Nanobody edits against a bacterial Roadblock/LAMTOR2 domain-containing protein

This site on a bacterial Roadblock/LAMTOR2 domain-containing protein mixes hydrophobic side chains with charges of both signs, spread over strands, loops and helices. A nanobody has to cover the oily parts while leaving the charged groups either paired or in water. All structures and binding outcomes here are computer predictions, not measurements.

Target sequence: MDSFSSGLSLLFEKMEMISQLFAEMSKNYNSIMIALFDAKGITIGEYYRPHLHLLEKMRIYQKYIDAQKKIIAENRTLLEFSDKFENGERYSGLVEVLKFGNLDFYLLFIIEEDEQNLGKTVEVLNKIESAKPQMENIILQLIQ

Starting nanobody: EVQLVESGGGLVQAGGSLRLSCVASGIIFSDDSMAWYRQPPGNERDWVATILEDYTRYADSVKGRFTVSRDNAKNTLYLQMNSLEPEDTATYYCWDANRKIWGQGTLVTVSS

A model of the two together, with the target as the first chain:
């Protein structure tokens, strides 16, 4: 019943709301991973496709770290990349800077490269734009 | 400020070729994702081709006929269109994903 326990419960609730939003977004894109990080690399919400292996997650996270560094160093708001897993599966990824309040957040969006998703960055960006108000509402409750 | 301007469109007979250019007034980073889209009359804008550094991808409808390339020194993106078909008639737009900007478009009309 103390305020510390109530504050932790609210935090986990809001993080789960972000994660659930990403799970819904994933249905439209054969997404491998969607994640939102704060500027220090703390995960705010995440989605992984079923059976994504640990080594694949670690490889994607390293690509994210490299992308974030480049975004910061070059003052970008977006960076796109492509790579493949050891099994030959190719994927496209993007990192977009989202500003909620006065804080920067980094959205990582990884999709499988197949006929449905080839070169459809504009469509992905439009879906992210449509989801921003919901993310912002949730995030602002976490930081204020 | 970056501005994208397409050129090279026009009227061409089926089976012909055109080369589109998209000139940027600013910096094109070598790792920026650039793309061509097209909007057929009365329809939505469709993806045509993407280039990220030297990595290229094409819509199935243009694969083998169209080639995207760029010259970063000239801040220019190209689309070479060969074996044109009437179904290729559209306004062609260039897009810089990293800056989220569109060009103004150039019309391509392919007559039978």
């Amino acid at each position: 019943m103390d305020s510390f326990s109530s504050g932790l419960s609210l935090l986990f609730e809001k993080m789960e709301m972000i994660s659930q939003l990403f799970a819904e977004m994933s249905k439209n894109y054969n997404s491998i991973m969607i994640a939102l990080f704060d500027a220090k690399g703390i995960t705010i919400g995440e989605y992984y496709r079923p059976h994504l292996h640990l080594l694949e997650k670690m490889r994607i996270y390293q690509k994210y770290i490299d992308a974030q560094k480049k975004i910061i160093a070059e003052n970008r708001t977006l960076l796109e990349f492509s790579d493949k897993f050891e099994n030959g599966e190719r994927y496209s990824g993007l990192v977009e800077v989202l500003k909620f309040g006065n804080l920067d957040f980094y959205l990582l969006f990884i999709i499988e490269e197949d006929e449905q998703n080839l070169g459809k960055t504009v469509e992905v960006l439009n879906k992210i734009e449509s989801a921003k108000p919901q993310m912002e509402n949730i995030i602002l409750q976490l930081i204020q | 400020e970056v501005q994208l301007v397409e050129s090279g469109g026009g009227l061409v007979q089926a089976g012909g070729s055109l080369r589109l250019s998209c000139v940027a007034s600013g910096i094109i980073f070598s790792d920026d994702s650039m793309a061509w889209y097209r909007q057929p009359p009365g329809n939505e804008r469709d993806w045509v081709a993407t280039i990220l550094e030297d990595y290229t991808r094409y819509a199935d409808s243009v694969k083998g006929r169209f080639t995207v390339s760029r010259d970063n020194a000239k801040n220019t993106l190209y689309l070479q269109m060969n074996s044109l078909e009437p179904e290729d008639t559209a306004t062609y737009y260039c897009w810089d994903a990293n800056r989220k900007i569109w060009g103004q478009g150039t019309l391509v009309t392919v007559s039978s």

Numbering runs sequentially along each chain, without an antibody scheme. Edited residues always belong to the binder, and their contact partners to the target. The starting nanobody is the first working design, and edits carry forward only when they improve on the working design.

1. The edits are Y55->W in CDR2 and N98->M in CDR3. Y55 lies against target S82, R90 and E113, hydrogen bonding to the latter two, while N98 bonds to the backbone of L78. Upon these edits, the complex is predicted to form less readily. No reliable pose emerges. Methionine cannot make asparagine's side-chain hydrogen bond, which may matter, but the edits are not tested separately.

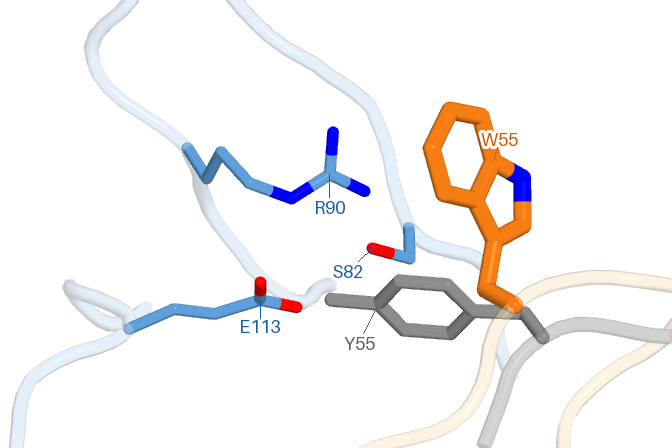
Y55->W near target S82, R90 and E113, with the old side chain gray, the new one orange and target residues blue. Here and below, any dashes link polar atoms that lie close in one sampled model; the text follows the consensus of the predictions, so the two can differ.

2. This design combines L52->I, Y55->R, N98->S and K100->R. L52 touches target F81, Y55 bonds to R90 and E113, N98 meets L78, and K100 forms a salt bridge with E96. With these edits, the modelled hold on the target loosens. The new contacts are uncertain. R55 might repel target R90, and serine may be too short to replace N98.

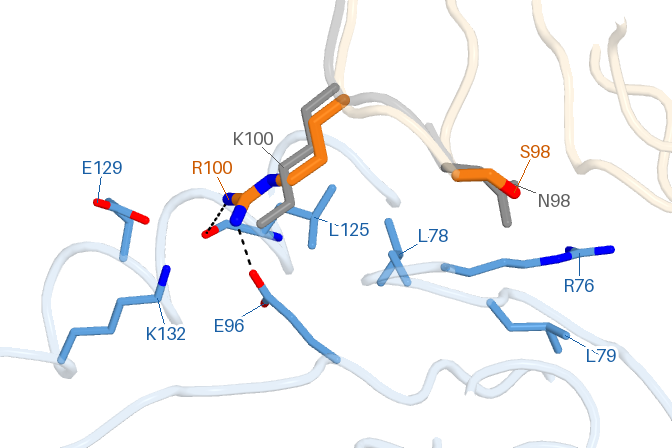
K100->R and N98->S near target R76, L78, E96 and K132.

3. S33->Y changes a CDR1 residue that hydrogen bonds to target E80, and K100->V changes the partner of E96. I'd call the pair a predicted loser for binding. Without a dependable pose, I can only infer that tyrosine crowds E80 or that valine leaves E96 unpaired.

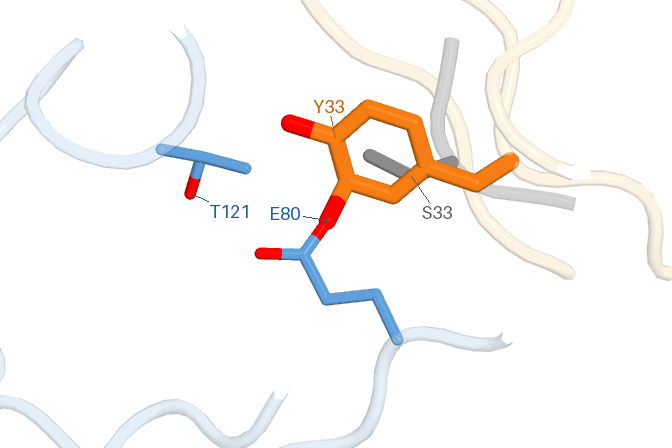
S33->Y near target E80 and T121.

4. Next come R57->W and N98->R. R57 pairs with target E113 and rests on L118, while N98 bonds to the L78 backbone. Upon these edits, the complex is expected to form less readily. The binder's placement is unresolved, and either bulky replacement may be hard to accommodate.

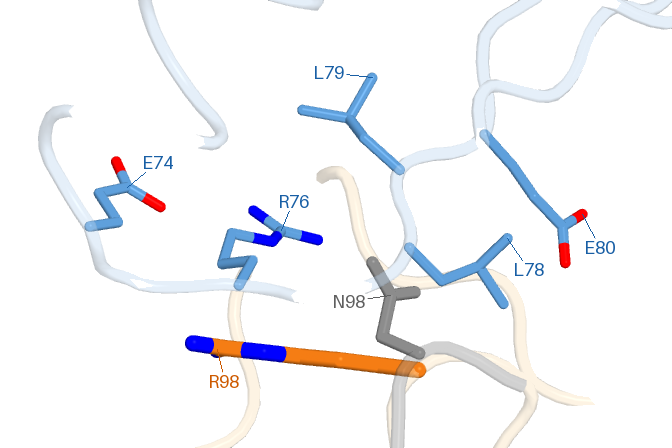
N98->R near target E74, R76, L78 and E80.

5. The edits are F29->Y, T50->I, L52->T and Y55->R. F29 rests on target R76, T50 grazes G119, L52 touches F81, and Y55 bonds to R90 and E113. With this set, the predicted hold loosens. No clear pose explains it, though threonine offers F81 less hydrophobic surface and arginine again could bring positive charge toward R90.

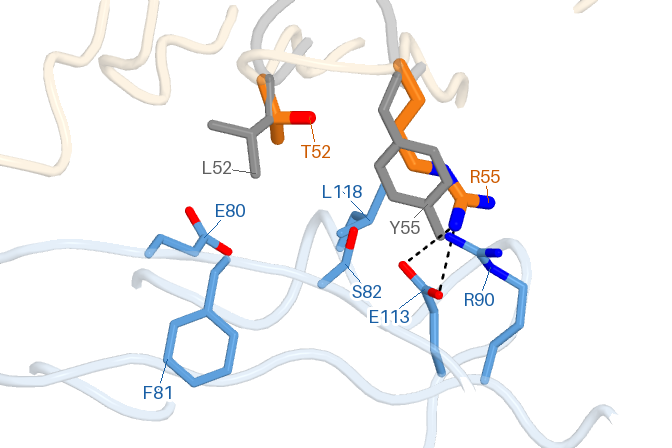
Y55->R and L52->T near target F81, S82, R90 and E113.

6. This design carries F29->L, D31->E, L52->T and K100->R. F29 touches target R76, D31 pairs with K70 and R76, L52 meets F81, and K100 pairs with E96. I'd call it a loser for computed binding. Its geometry is uncertain. Every charge is preserved, so side-chain reach or packing is the likelier cause.

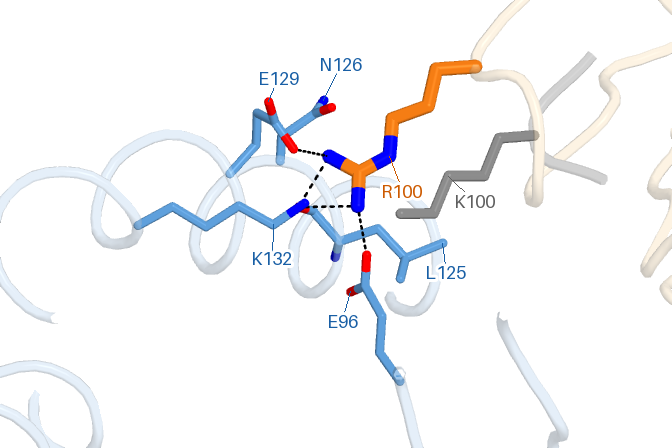
K100->R near target E96, L125, E129 and K132.

7. L52->I and K100->R now appear on their own, at the contacts with target F81 and E96. Upon these edits, the complex is predicted to form more readily, and both enter the working design. I52 touches E80 as well as F81. R100 keeps the E96 salt bridge and leans on L78, although binder W47 loses its hydrogen bond to target G119. Broader packing probably helps. The comparison also implicates Y55->R, N98->S or both in the result of design 2.

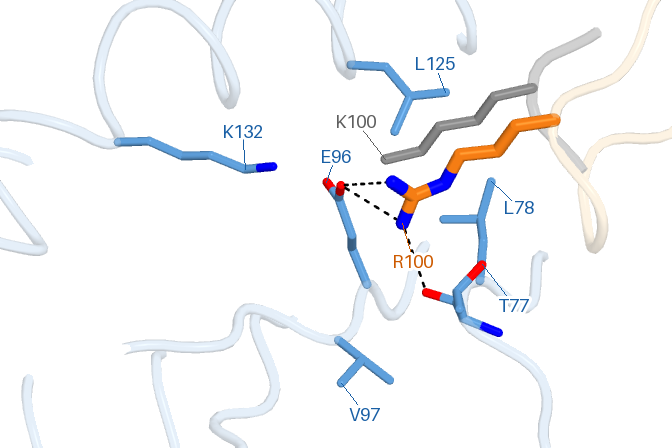
K100->R near target L78, E96, L125 and K132.

8. The edits are D32->Y, S33->T, Y55->F and R57->N. D32 pairs with target R76, S33 bonds to E80, Y55 bonds to R90 and E113, and R57 pairs with E113. With these edits, the modelled hold loosens sharply. There is no trustworthy pose. Several polar links are probably given up without enough packing in return.

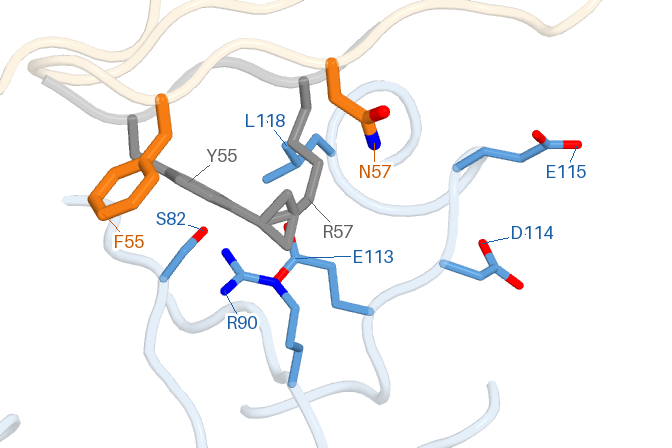
R57->N and Y55->F near target S82, R90, E113 and L118.

9. D32->R, Y55->K, R57->N and R100->T alter residues that engage target R76, R90, E113 and E96, respectively. I'd call this set a heavy loser for predicted binding. Its contacts cannot be assigned, but new positive charges facing the target's arginines are a plausible cost, as is leaving E96 without a partner.

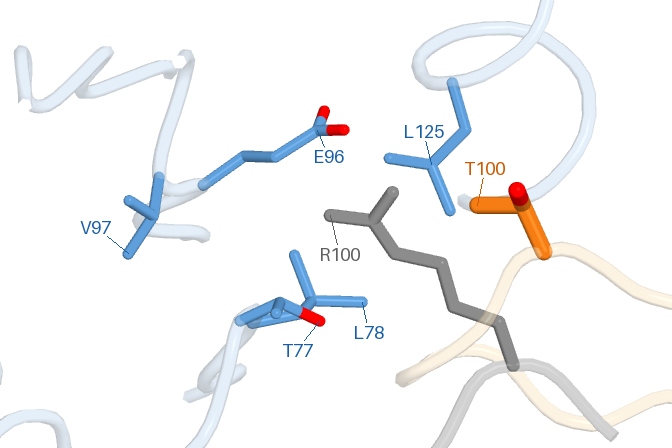
R100->T near target T77, L78, E96 and L125.

10. This design combines F29->Y, Y55->W, T56->P and R57->I. F29 lies against target E74 and R76, Y55 bonds to R90 and E113, T56 has no lasting contact, and R57 meets E113 and L118. Upon these edits, the complex is predicted to form far more readily, and all four join the working design.

The binder shifts. W55 spreads over target S82, R90, Y91, S92, E113 and L118, while I57 rests on L118 and G119. Y29 adds a hydrogen bond to the E74 backbone, and P56 has no steady partner. In the framework, binder Y37 trades its bond to target G119 for one to E123, and binder W47 regains its G119 bond. Binder D32 loses its salt bridge. The broad indole ring and its hydrophobic neighbor plausibly outweigh the lost polar links, and proline may stiffen CDR2, but no single edit can take the credit.

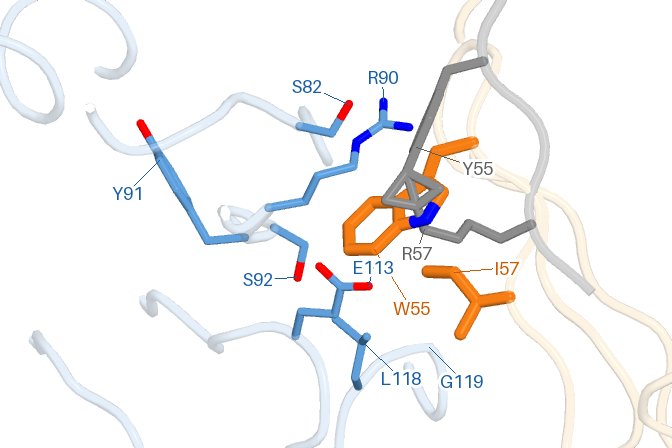
Y55->W and R57->I near target S82, R90, Y91, S92, E113, L118 and G119.

11. The edits are Y29->D, D54->E, W55->L and R100->T. Y29 bonds to target E74, D54 pairs with R90, W55 covers the patch around Y91, and R100 pairs with E96. With these edits, the computed hold loosens greatly. The model finds no convincing arrangement. Leucine probably covers less than tryptophan, and threonine cannot form a salt bridge.

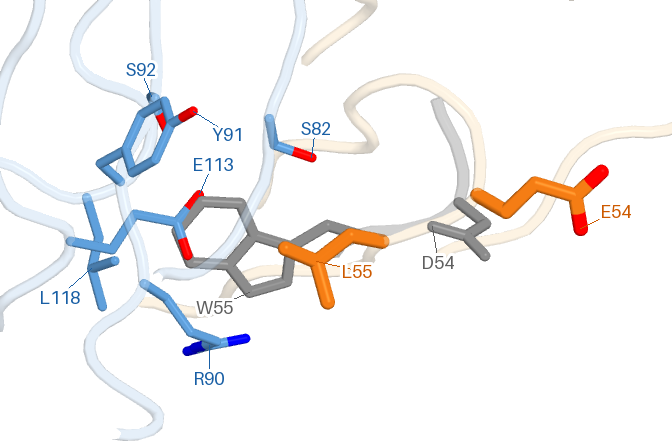
W55->L and D54->E near target S82, R90, Y91 and E113.

12. Next are Y29->I, I52->L, W55->Y and N98->S. Y29 touches target E74 and R76, I52 meets E80 and F81, W55 covers the Y91 patch, and N98 now bonds to T77. I'd call the combination a major loser for predicted binding. The pose is unsettled. Undoing the edits at 52 and 55 may cost packing, and shortening N98 may add to the loss.

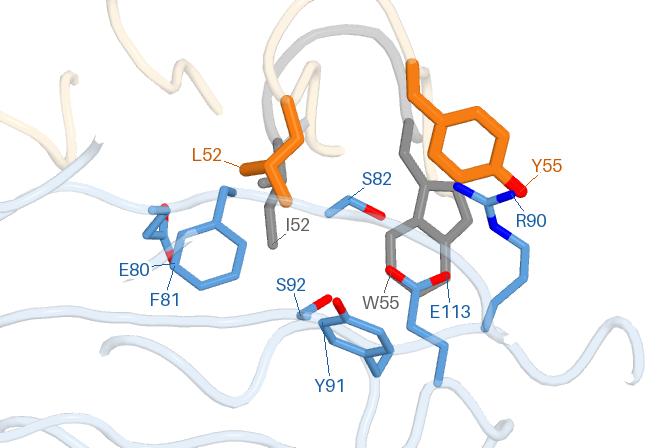
W55->Y and I52->L near target E80, F81, R90 and Y91.

13. This design carries Y29->G, T50->V, I57->L and R100->H. Y29 and T50 bond to the backbones of target E74 and G119, respectively, I57 touches L118 and G119, and R100 pairs with E96. Upon these edits, the complex is expected to form far less readily. The new contacts are unknown. Valine lacks threonine's hydroxyl and histidine is mostly uncharged, so the links at 50 and 100 are likely lost.

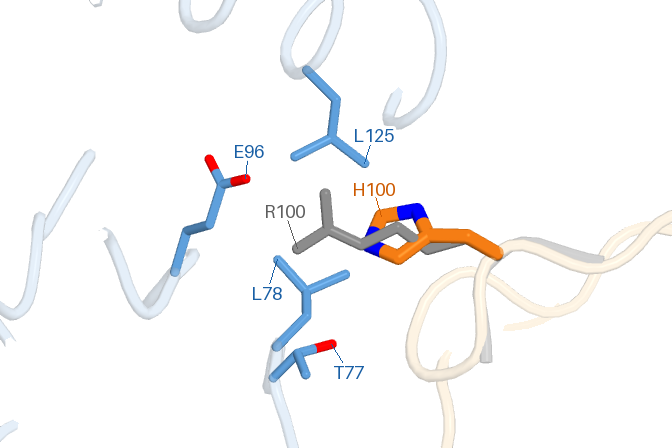
R100->H, laid onto the working design's pose, near target T77, L78, E96 and L125.

14. The edits are Y29->F, D31->N, S33->H and W55->Y. Y29 bonds to target E74, D31 pairs with K70 and R76, S33 bonds to E80, and W55 spans the Y91 patch. With these edits, the predicted hold becomes much looser. No firm pose results. Lost charge at 31, added bulk at 33 and a smaller ring at 55 could each contribute.

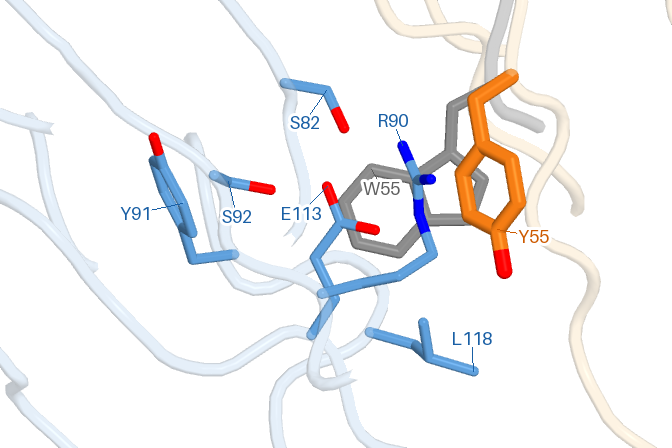
W55->Y near target S82, R90, Y91 and S92.

15. This design combines D31->R, D54->T, A97->V and R100->I. D31 pairs with target K70 and R76, D54 with R90, and R100 with E96, while A97 only brushes L78, E80 and T121. I'd call it a loser for modelled binding by a wide margin. It cannot be placed reliably. Reversing or removing charges that complement the target is the likely cause.

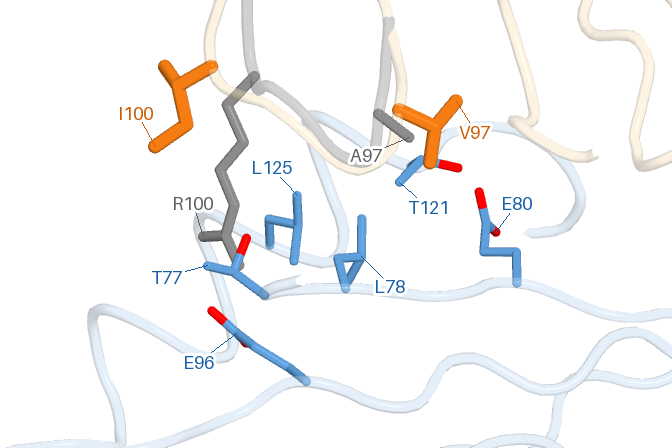
R100->I and A97->V, overlaid on the working design's pose, near target L78, E80, E96 and T121.

16. The edits are D31->E, T50->Q, E53->R and A97->I. D31 pairs with target K70 and R76, T50 bonds to G119, E53 touches F81 and bonds to S82, and A97 skims L78, E80 and T121. Upon these edits, the complex is predicted to form much less readily. The geometry is in doubt, but every replacement is larger, which suggests crowding.

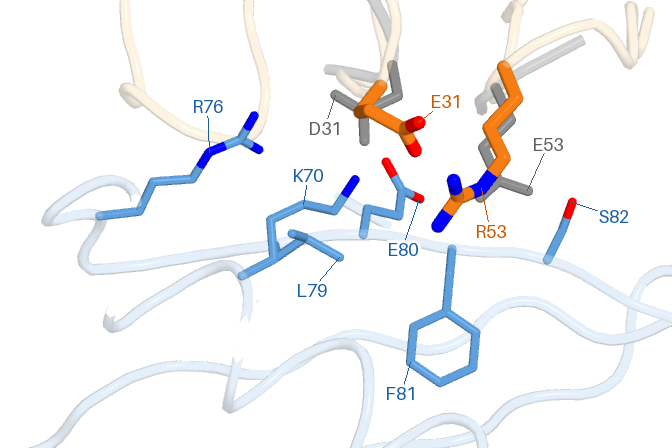
E53->R and D31->E near target K70, R76, F81 and S82.

17. Next come D31->Q, S33->N, W55->F and I57->V. D31 pairs with target K70 and R76, S33 bonds to E80, W55 covers the Y91 patch, and I57 rests on L118 and G119. With these edits, the computed hold loosens sharply. Lacking a credible pose, I suspect the lost charge, the altered partner for E80 or the smaller ring.

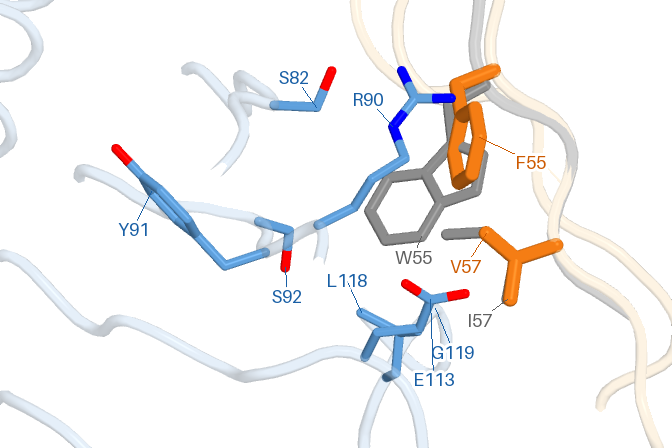
W55->F and I57->V, laid onto the working design's pose, near target R90, Y91, L118 and G119.

18. The edits are Y29->I, I57->V, A97->S and R99->Y. Y29 touches target E74 and R76, I57 meets L118 and G119, A97 grazes L78, E80 and T121, and R99 has no steady partner. I'd call this set a predicted winner for binding, and it becomes the working design. V57 keeps the L118 contact, S97 stays marginal, and neither I29 nor Y99 touches the target persistently. Target R76 switches its salt bridge from binder D31 to D32, while D31 settles against target K70, near the like charge of E74. These contacts do not clearly explain the gain.

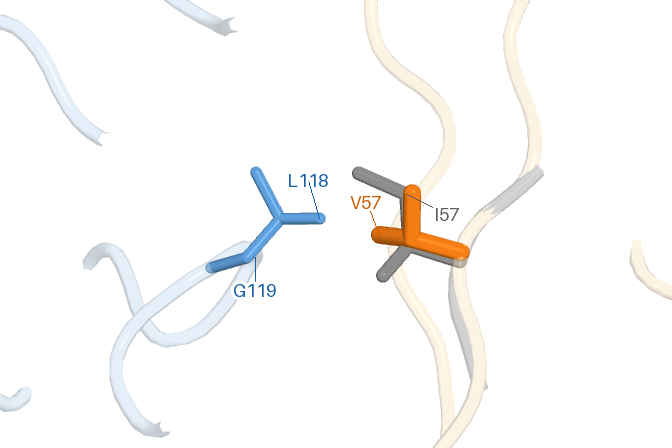
I57->V near target L118 and G119.

Design 18 is the best overall, with a confidently modelled interface and far better predicted binding than the start. It accumulates the edits of designs 7, 10 and 18, which amount to F29->I, L52->I, Y55->W, T56->P, R57->V, A97->S, R99->Y and K100->R.

Final nanobody: EVQLVESGGGLVQAGGSLRLSCVASGIIISDDSMAWYRQPPGNERDWVATIIEDWPVYADSVKGRFTVSRDNAKNTLYLQMNSLEPEDTATYYCWDSNYRIWGQGTLVTVSS

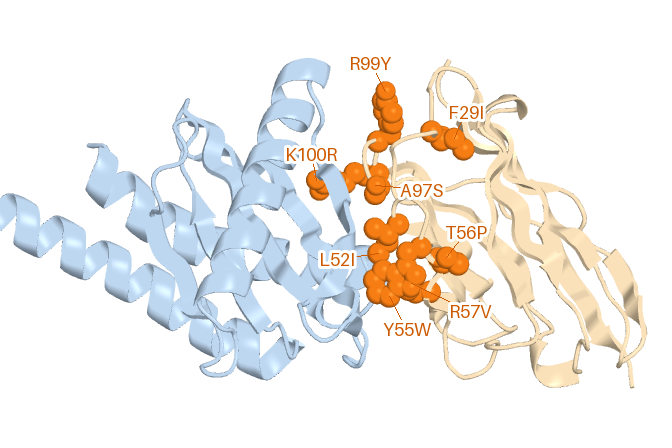
The whole final complex, with the target pale blue, the binder pale orange and side chains that differ from the start as orange spheres.

The predictions favor a hydrophobic CDR2 surface bordered by matched charges. That means tryptophan at 55 across the patch around target R90 and Y91, isoleucine at 52 against E80 and F81, and isoleucine or valine at 57 against L118. Around this surface, they favor aspartates at binder 31, 32 and 54 for target K70, R76 and R90, and arginine at 100 for target E96.

Binder S33, T50, E53 and N98 supply hydrogen bonds to target E80, G119, S82 and T77, respectively. The binder's aromatic Y37, W95 and W102 cover the helix around target V122, with binder W47 on the adjoining loop. Position 29 can do without a steady contact.

The predictions disfavor designs that remove or reverse the bordering charges, shrink W55, enlarge S33 or replace N98. Because every design changes several residues, these preferences are inferred from combinations. Y55->W, L52->I and I57->V each appear in both losing and winning designs, so one poor combination is weak evidence against any edit in it.